The binder, an antibody Fv, covers a patch of 7,8-dihydroneopterin aldolase from Alkalilimnicola ehrlichii where a short helical stretch and its flanking loops lie beside strands. The surface mixes exposed aromatic and aliphatic side chains with charged and polar ones. All structures and effects described here come from computation, not from experiment.

Target: MSVGEFMDTVSIEGLRLATVIGVFEWEREVQQTLGLDLVLQVDIAAAASSDRLEDTVDYGALAADLAGFYQESRYQLVEALAEATAKRVLSRYPVVSTVTVRLAKPVKVPPAGNFDAVVTIARGRAAS

Starting design: VH: EVQLVESGGGLIQPGGSLRLSCAASGFTFSKYSMSWVRQAPGKGLEWVSVISMDGDTNYADSVKGRFTISRDNSKNTLYLQMSSLRAEDTAVYYCARLPNTFMAYWGQGTMVTVSS VL: DIQMTQSPFTLSASVGDRVTITCRASQSIGLNLNWYQQKPGKAPKLLIYAAFLLYSGVPSRFSGSESGTDFTLTISSLQPEDFATYYCQQDYGDEDTFGQGTKVEIK

In silico complex, binder last:
């Protein structure tokens, strides 16, 4: 939790991304659709003044980049994929100071039925 | 290459019993759920039963109490024990391998005819 | 107790036509819908899983879509080998329920 001030965010909600995920043998053979939400902390004052895309996050390009990344990914753990997602966003979008990744894996477990196994992480840039 | 081969079909009188087998190869049988699906002549697909890799089972209402799905992981074989057979059980019976909950691999089917 | 209502039961189309088959679930099932193709005398073959994911080896002219409880299989340019019966199947509930089937006939 921030200890000082509210910071501006850009959010991407409801991405459905296909990837290979999970530890079971059958999970290594097929893709599964994950739900991804991102909250990106970014100072939007520059973009608000200039009305220029280069001063903010191109969320269309980001969504397309993540779709390609997930298409090629074969992680076992949702936690590992969430971490990789955060690192990718931070490395490719210097304007983003913090990324919050919410990654939901739909599961079907008798007798509990259908539910999401959800991982939420927040990551900032290393101090230096 | 995944292969599923059903056997044990044939002609049986109403009230009779029959056991179907599905021989599996080309994958680690114990790591997958397996299902039976049937198709009456000229009709659509009807799900019959599923057995999970942990041995949990479920059945369609139309066969509950009359059919028993089982597996022998040491022989890579799925079974369907059918009893109290009725004319409406006449169908081609397919076994299928499920990654998760969809049926990516199917056998060729074995015909069961229940007739006097 | 999830019912799948598939339409149409039969359609006639020419090679090259865009073909659309619809399947409606009796309740919300998320993306838990699969599409199968079956040719006479053959076992069914998986085309699409998770509503829109194309199974390995399936031609790209096949696609799936979802809007609420309505699911659609589309063949963008019908080929002679696409003459078959198509089934939807939900895998959300405890029972795997199939639609009634749609027979696609080549004119």
């Amino acid at each position: 939790m921030s200890v000082g001030e509210f910071m501006d965010t850009v959010s991407i909600e409801g991405l459905r991304l296909a990837t290979v995920i999970g530890v079971f043998e059958w999970e290594r053979e097929v893709q599964q659709t994950l739900g991804l939400d991102l909250v990106l902390q970014v100072d939007i004052a520059a973009a608000a003044s200039s009305d220029r895309l280069e001063d903010t996050v191109d969320y269309g390009a980001l969504a397309a980049d993540l779709a390609g990344f997930y298409q090629e990914s074969r992680y076992q753990l949702v936690e590992a994929l969430a971490e990789a997602t955060a690192k990718r966003v931070l490395s490719r979008y210097p304007v983003v100071s913090t990324v919050t990744v919410r990654l939901a894996k739909p599961v079907k477990v008798p007798p509990a039925g259908n539910f999401d196994a959800v991982v939420t992480i927040a990551r900032g840039r290393a101090a230096s | 290459e995944v292969q599923l081969v059903e056997s044990g079909g044939g002609l049986i009188q109403p009230g009779g019993s029959l056991r179907l087998s599905c021989a599996a190869s080309g994958f680690t049988f114990s790591k997958y759920s397996m299902s039976w699906v049937r198709q009456a002549p000229g009709k659509g697909l009807e799900w019959v039963s599923v057995i999970s890799m942990d041995g949990d089972t479920n059945y369609a209402d139309s066969v509950k109490g009359r059919f028993t799905i089982s597996r022998d992981n040491s022989k890579n074989t799925l079974y369907l024990q059918m009893s109290s057979l009725r004319a409406e059980d006449t169908a081609v019976y397919y076994c299928a391998r499920l990654p998760n909950t969809f049926m990516a691999y199917w056998g060729q089917g074995t015909m069961v005819t229940v007739s006097s | 107790d999830i019912q799948m209502t598939q339409s149409p039961f039969t359609l006639s189309a020419s090679v090259g036509d865009r073909v659309t088959i619809t399947c409606r679930a009796s309740q919300s099932i998320g993306l838990n819908l699969n599409w199968y193709q079956q040719k006479p005398g053959k076992a069914p073959k998986l085309l699409i899983y998770a509503a829109f994911l194309l199974y390995s080896g399936v031609p790209s002219r096949f696609s799936g879509s979802e809007s609420g409880t309505d699911f659609t299989l589309t063949i963008s340019s019908l080929q002679p080998e696409d003459f078959a019966t198509y089934y939807c199947q939900q895998d959300y509930g405890d029972e795997d329920t199939f639609g009634q089937g749609t027979k696609v006939e080549i004119k």

Numbering is sequential along each chain rather than following an antibody scheme. Binder residues are marked VH or VL, and unmarked residues belong to the target.

At the start, VH covers F24, the helical residues E25, W26 and E29, and the loop residue V30. VL meets V30 and Q31 and extends over the strand residues R16, A18, T33, K108 and N114. Each variant is compared with the reference, the best design up to that point.

## VH D56Y

VH D56, in CDR-H2, has no steady contact with the target. For the swap to tyrosine, the predicted call is: better.

VH Y56 packs against P110, in a target loop. Aromatic rings stack well on proline, so the gain probably comes from nonpolar surface that the short, charged aspartate leaves unused. This variant becomes the reference.

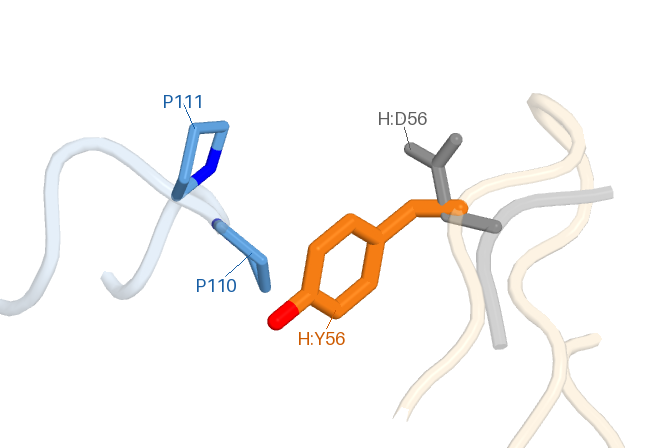
VH D56Y near P110 and P111, with the old side chain in gray, the new one in orange and target residues in blue. Throughout, dashed lines are the polar contacts of just the one model drawn; only those that persist from model to model count as bonds in the text.

## VL L53Q

VL L53, in CDR-L2, rests against A18 and Q31. Swapping it for glutamine is predicted to disfavor binding.

VL Q53 only grazes A18, Q31 and T33. The packing of VL L31 on T33 and of VL Y49 on V30 also disappears. A polar amide seems a poor substitute for leucine against the methyl group of A18, and the disturbance appears to spread to its neighbors. The reference keeps leucine.

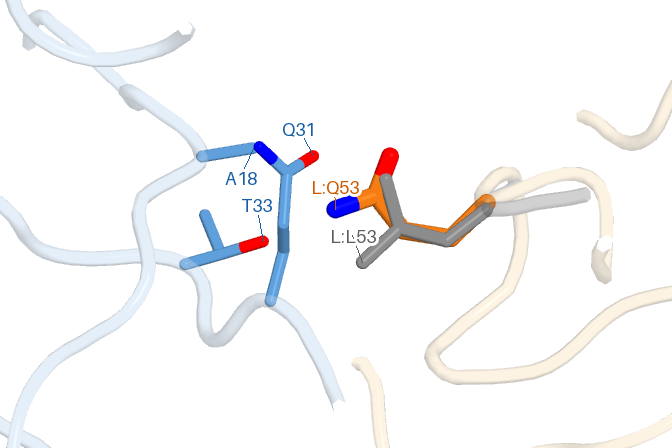
VL L53Q with A18, Q31 and T33.

## VH P99E

In the reference, VH P99 of CDR-H3 lies against W26 and V30. With glutamate here, predicted binding holds roughly steady.

VH E99 keeps only the V30 contact. E29 loses its hydrogen bond from VH Y32 and its salt bridge with VH R97, perhaps because a new negative charge is nearby, and VH M53 leaves F24. The contacts do not explain why these losses cost so little. The swap is not carried forward.

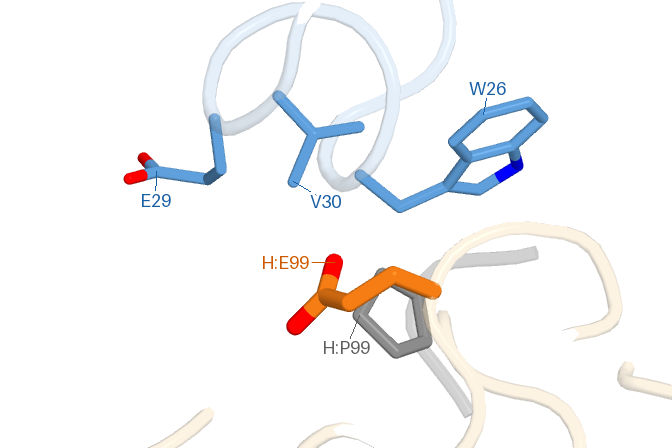
VH P99E with W26, E29 and V30.

## VH P99N and VL L31V

This variant changes both VH P99, which touches W26 and V30, and VL L31 of CDR-L1, which packs against R16 and T33. Following these swaps, the binder is expected to bind more weakly.

VH N99 retains W26 but not V30, and the shorter VL V31 hardly reaches R16. VH T28 gains a hydrogen bond to E25, while VH M53 loses F24. Thinner packing is a plausible cause, but the loss cannot be assigned to either swap. Neither is kept.

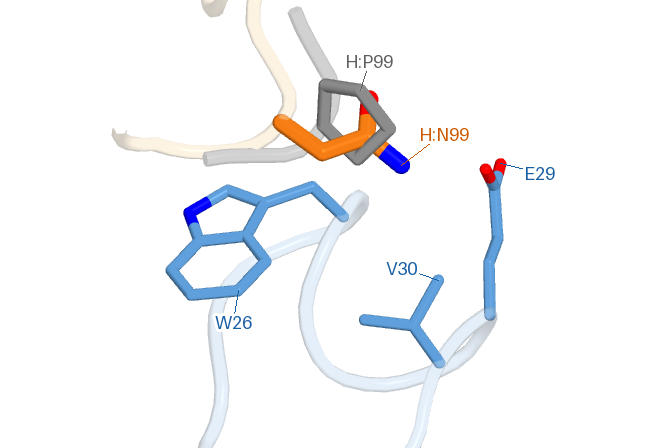
VH P99N with W26, E29 and V30.

## VH F102L

VH F102, in CDR-H3, packs against V30. The calculations indicate that leucine here disfavors complex formation.

VL and VH meet around V30, and VH L102 now only brushes it. Leucine is hydrophobic too, so the likely problem is losing the reach and broad face of the ring. Phenylalanine stays.

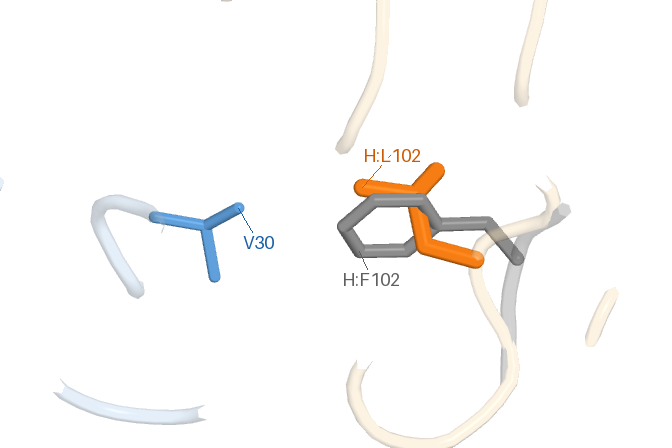
VH F102L with V30.

## VL L31S

VL L31, which lies against R16 and T33, now becomes serine with no accompanying swap. The predicted call is: no real difference.

VL S31 makes only marginal contact with R16, and VH M53 again comes away from F24. Neither the leucine's packing nor the F24 contact seems to contribute much. This casts suspicion on VH P99N in the earlier pair, although serine is not valine and the question remains open. The reference is unchanged.

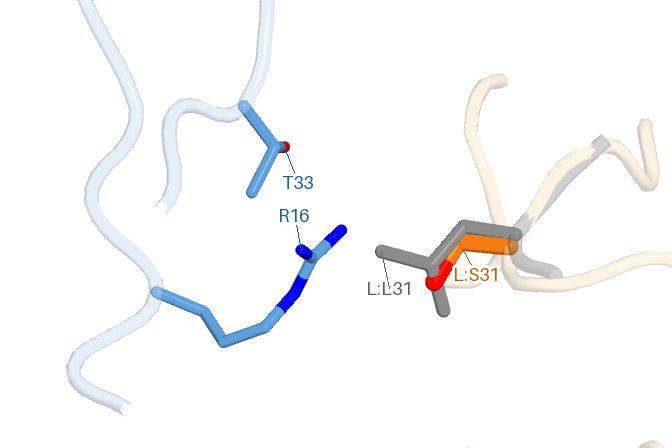
VL L31S with R16 and T33.

## VL F52Y

VL F52, in CDR-L2, makes only glancing contact with T33. The swap to tyrosine is predicted to favor binding.

VL Y52 both packs against T33 and hydrogen-bonds to it. Threonine offers a methyl group and a hydroxyl, and tyrosine can complement both. The added hydroxyl probably helps seat the ring. The new reference carries VH D56Y and VL F52Y.

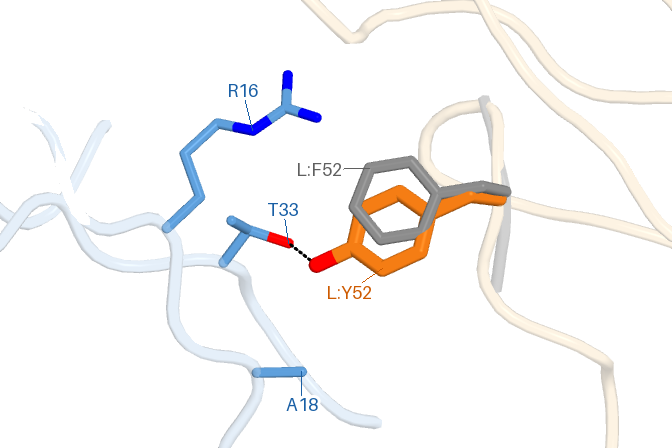
VL F52Y with R16, A18 and T33.

## VL Y49L and VL G93Y

The framework residue VL Y49 packs against V30 and hydrogen-bonds to the backbone of Q31. VL G93, in CDR-L3, makes a backbone hydrogen bond to K108. With leucine at the first position and tyrosine at the second, predicted binding deteriorates sharply.

The modelled complex is too uncertain for new contacts to be read. Leucine cannot make the tyrosine's hydrogen bond, and a large ring in place of glycine could crowd CDR-L3. Either or both might be responsible, and both are dropped.

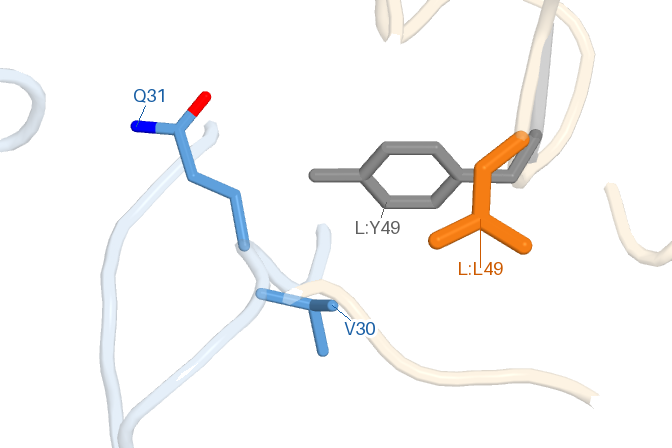
VL Y49L with V30 and Q31, shown with the variant laid onto the earlier design's pose.

## VL L53R

VL L53, still resting on A18 and Q31, now becomes arginine. Following this swap, the binder is expected to bind far more weakly.

No reliable placement on the target emerges. A long, charged side chain may be hard to fit into this spot, especially with the positive R16 in the same region. Together with the glutamine variant, this suggests a preference for a compact nonpolar residue. Leucine remains.

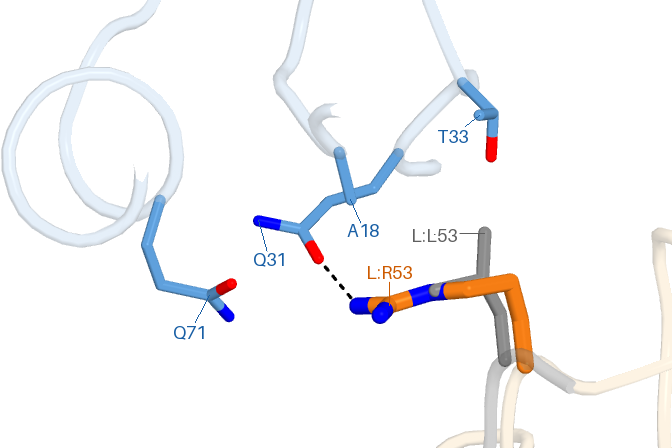
VL L53R with A18, Q31, T33 and Q71.

## VL G93S

VL G93, whose backbone bonds to K108, is swapped for serine. The calculations indicate that this is about neutral toward complex formation.

VL S93 has no steady target contact, so that hydrogen bond appears dispensable. A small side chain is tolerated here, which does not tell us whether tyrosine would be. The reference retains glycine.

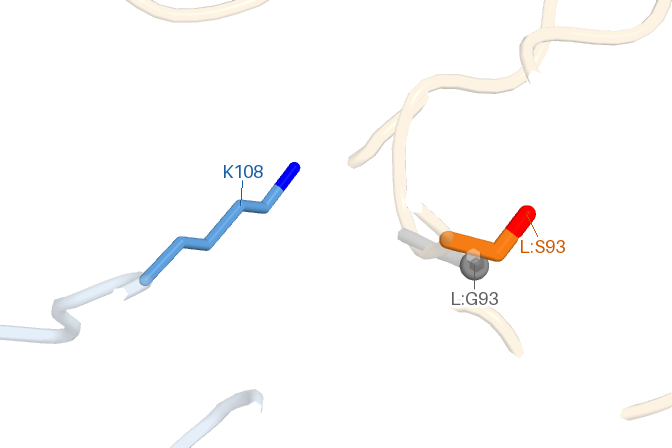
VL G93S with K108.

## VH K31I

In the reference, VH K31 of CDR-H1 packs against E25 and forms a salt bridge with it. For isoleucine, the predicted call is: worse.

VH I31 scarcely touches E25. Its neighbor VH Y32 gains a hydrogen bond to the W26 backbone, but loses its packing on E25 and E29 and its hydrogen bond to E29. Lysine's length and positive charge suit this acidic helix, and may also help position the tyrosine. The swap is discarded.

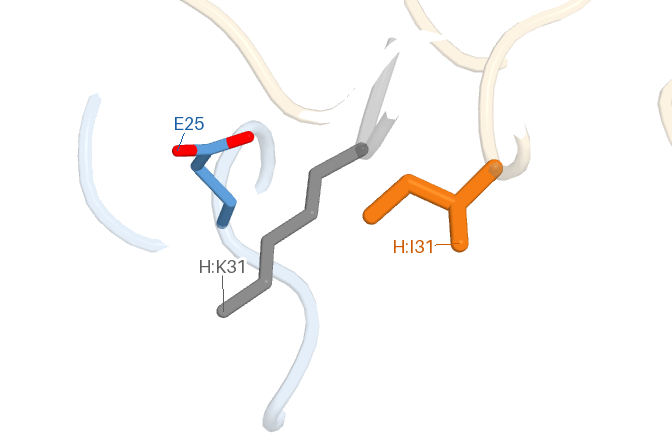
VH K31I with E25.

## VL Y49S

VL Y49, the partner of V30 and the Q31 backbone, is swapped for serine. This is predicted to strongly disfavor binding.

The model yields no dependable binding arrangement. Serine has a hydroxyl, but presumably cannot reach Q31 or cover V30 without the ring. Losing this tyrosine could therefore be enough to explain the earlier double swap, though VL G93Y is not cleared. The tyrosine stays.

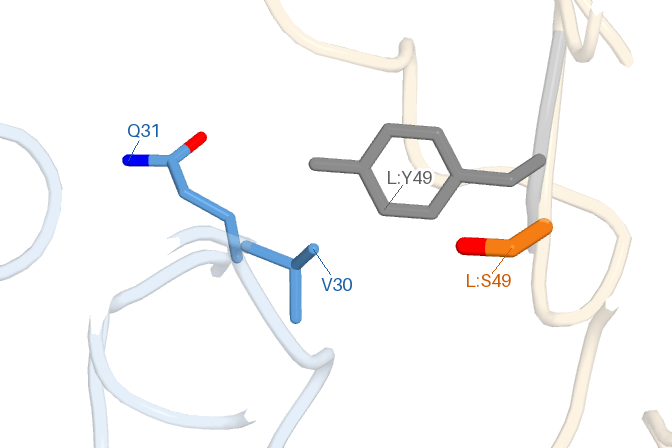
VL Y49S with V30 and Q31.

## VH Y32F and VL L53Q

VH Y32, in CDR-H1, packs against E25, W26 and E29 and hydrogen-bonds to E29, while VL L53 contacts A18 and Q31. With phenylalanine and glutamine in their places, predicted binding falls far below that of the reference.

VH F32 keeps the packing but lacks the hydrogen bond, and the VH P99 backbone gains one to W26. VL Q53 now bonds to T33, which loses its hydrogen bond with VL Y52 and its packing with VL L31.

VL L53Q is already unfavorable alone. The larger drop could reflect the missing hydroxyl, or glutamine competing for T33 with VL Y52, which the earlier variant lacks. Neither swap is kept.

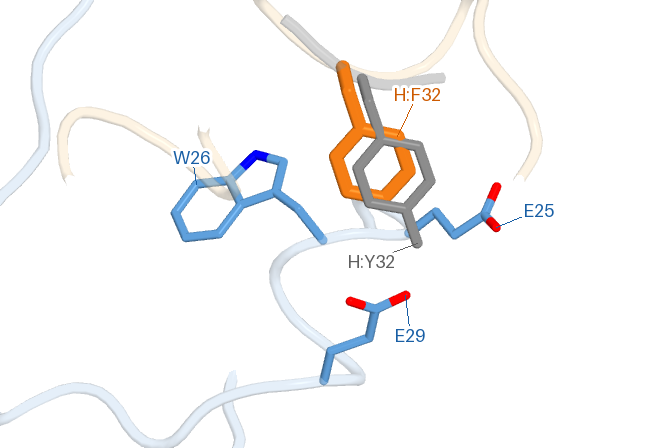
VH Y32F with E25, W26 and E29.

## VH T57I and VH P99A

VH T57, in CDR-H2, has no steady target contact, and VH P99 lies against W26 and V30. Following swaps to isoleucine and alanine, respectively, the binder is expected to bind more strongly.

VH I57 makes no steady contact either, and VH A99 touches only V30, so the contacts do not explain the gain. Alanine might let CDR-H3 relax, or isoleucine might stabilize CDR-H2, but neither swap is tested alone. Both are carried forward.

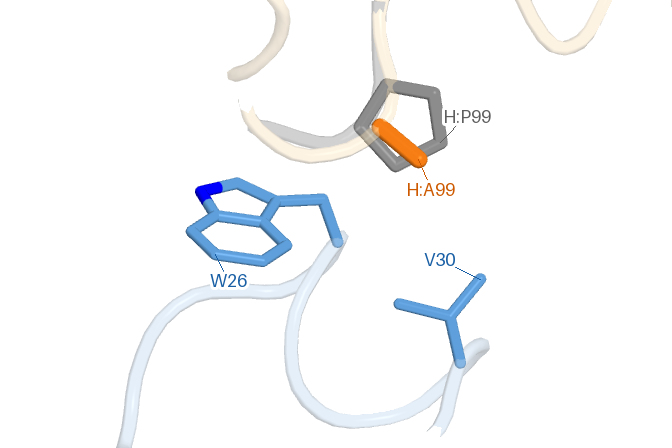
VH P99A with W26 and V30.

## The resulting design

The best design combines VH D56Y, VH T57I, VH P99A and VL F52Y. It is predicted to bind far better than the starting design, and its interface is modelled with confidence.

Final design: VH: EVQLVESGGGLIQPGGSLRLSCAASGFTFSKYSMSWVRQAPGKGLEWVSVISMDGYINYADSVKGRFTISRDNSKNTLYLQMSSLRAEDTAVYYCARLANTFMAYWGQGTMVTVSS VL: DIQMTQSPFTLSASVGDRVTITCRASQSIGLNLNWYQQKPGKAPKLLIYAAYLLYSGVPSRFSGSESGTDFTLTISSLQPEDFATYYCQQDYGDEDTFGQGTKVEIK

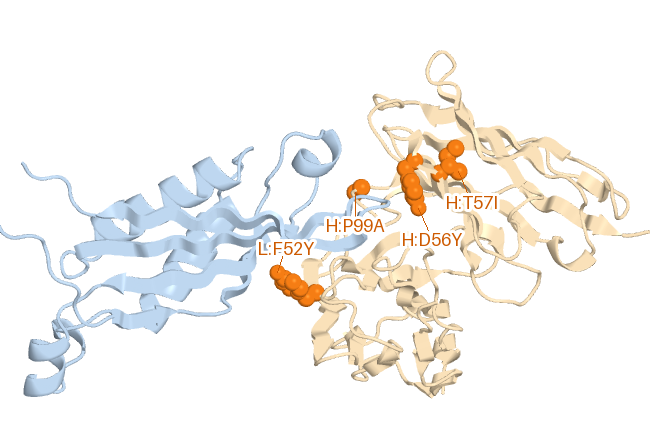
The whole final complex, with the target in pale blue, the binder in pale orange and side chains that differ from the start as orange spheres.

## What this target wants

The predictions favor aromatic cover around V30, from tyrosine at VL 49, which also bonds to the Q31 backbone, and phenylalanine at VH 102. Beside these, they favor nonpolar leucine at VL 53 and a tyrosine at VL 52 that bonds to T33. Another tyrosine, at VH 56, extends the interface to P110.

On the acidic helix, they favor lysine at VH 31 facing E25. Tyrosine at VH 32 is the cautious choice, although its hydroxyl is never tested alone. The salt bridges from VH R97 to E29 and from VL E66 to R16 persist, but neither binder residue is varied.

There is more latitude at VL 31 and VL 93, which accept serine, and at VH 99, where alanine is favored in combination with VH I57. The swaps to avoid, on these predictions, are those that remove the ring at VL 49 or VH 102, put a polar or charged side chain at VL 53, or replace VH K31 with a shorter nonpolar residue.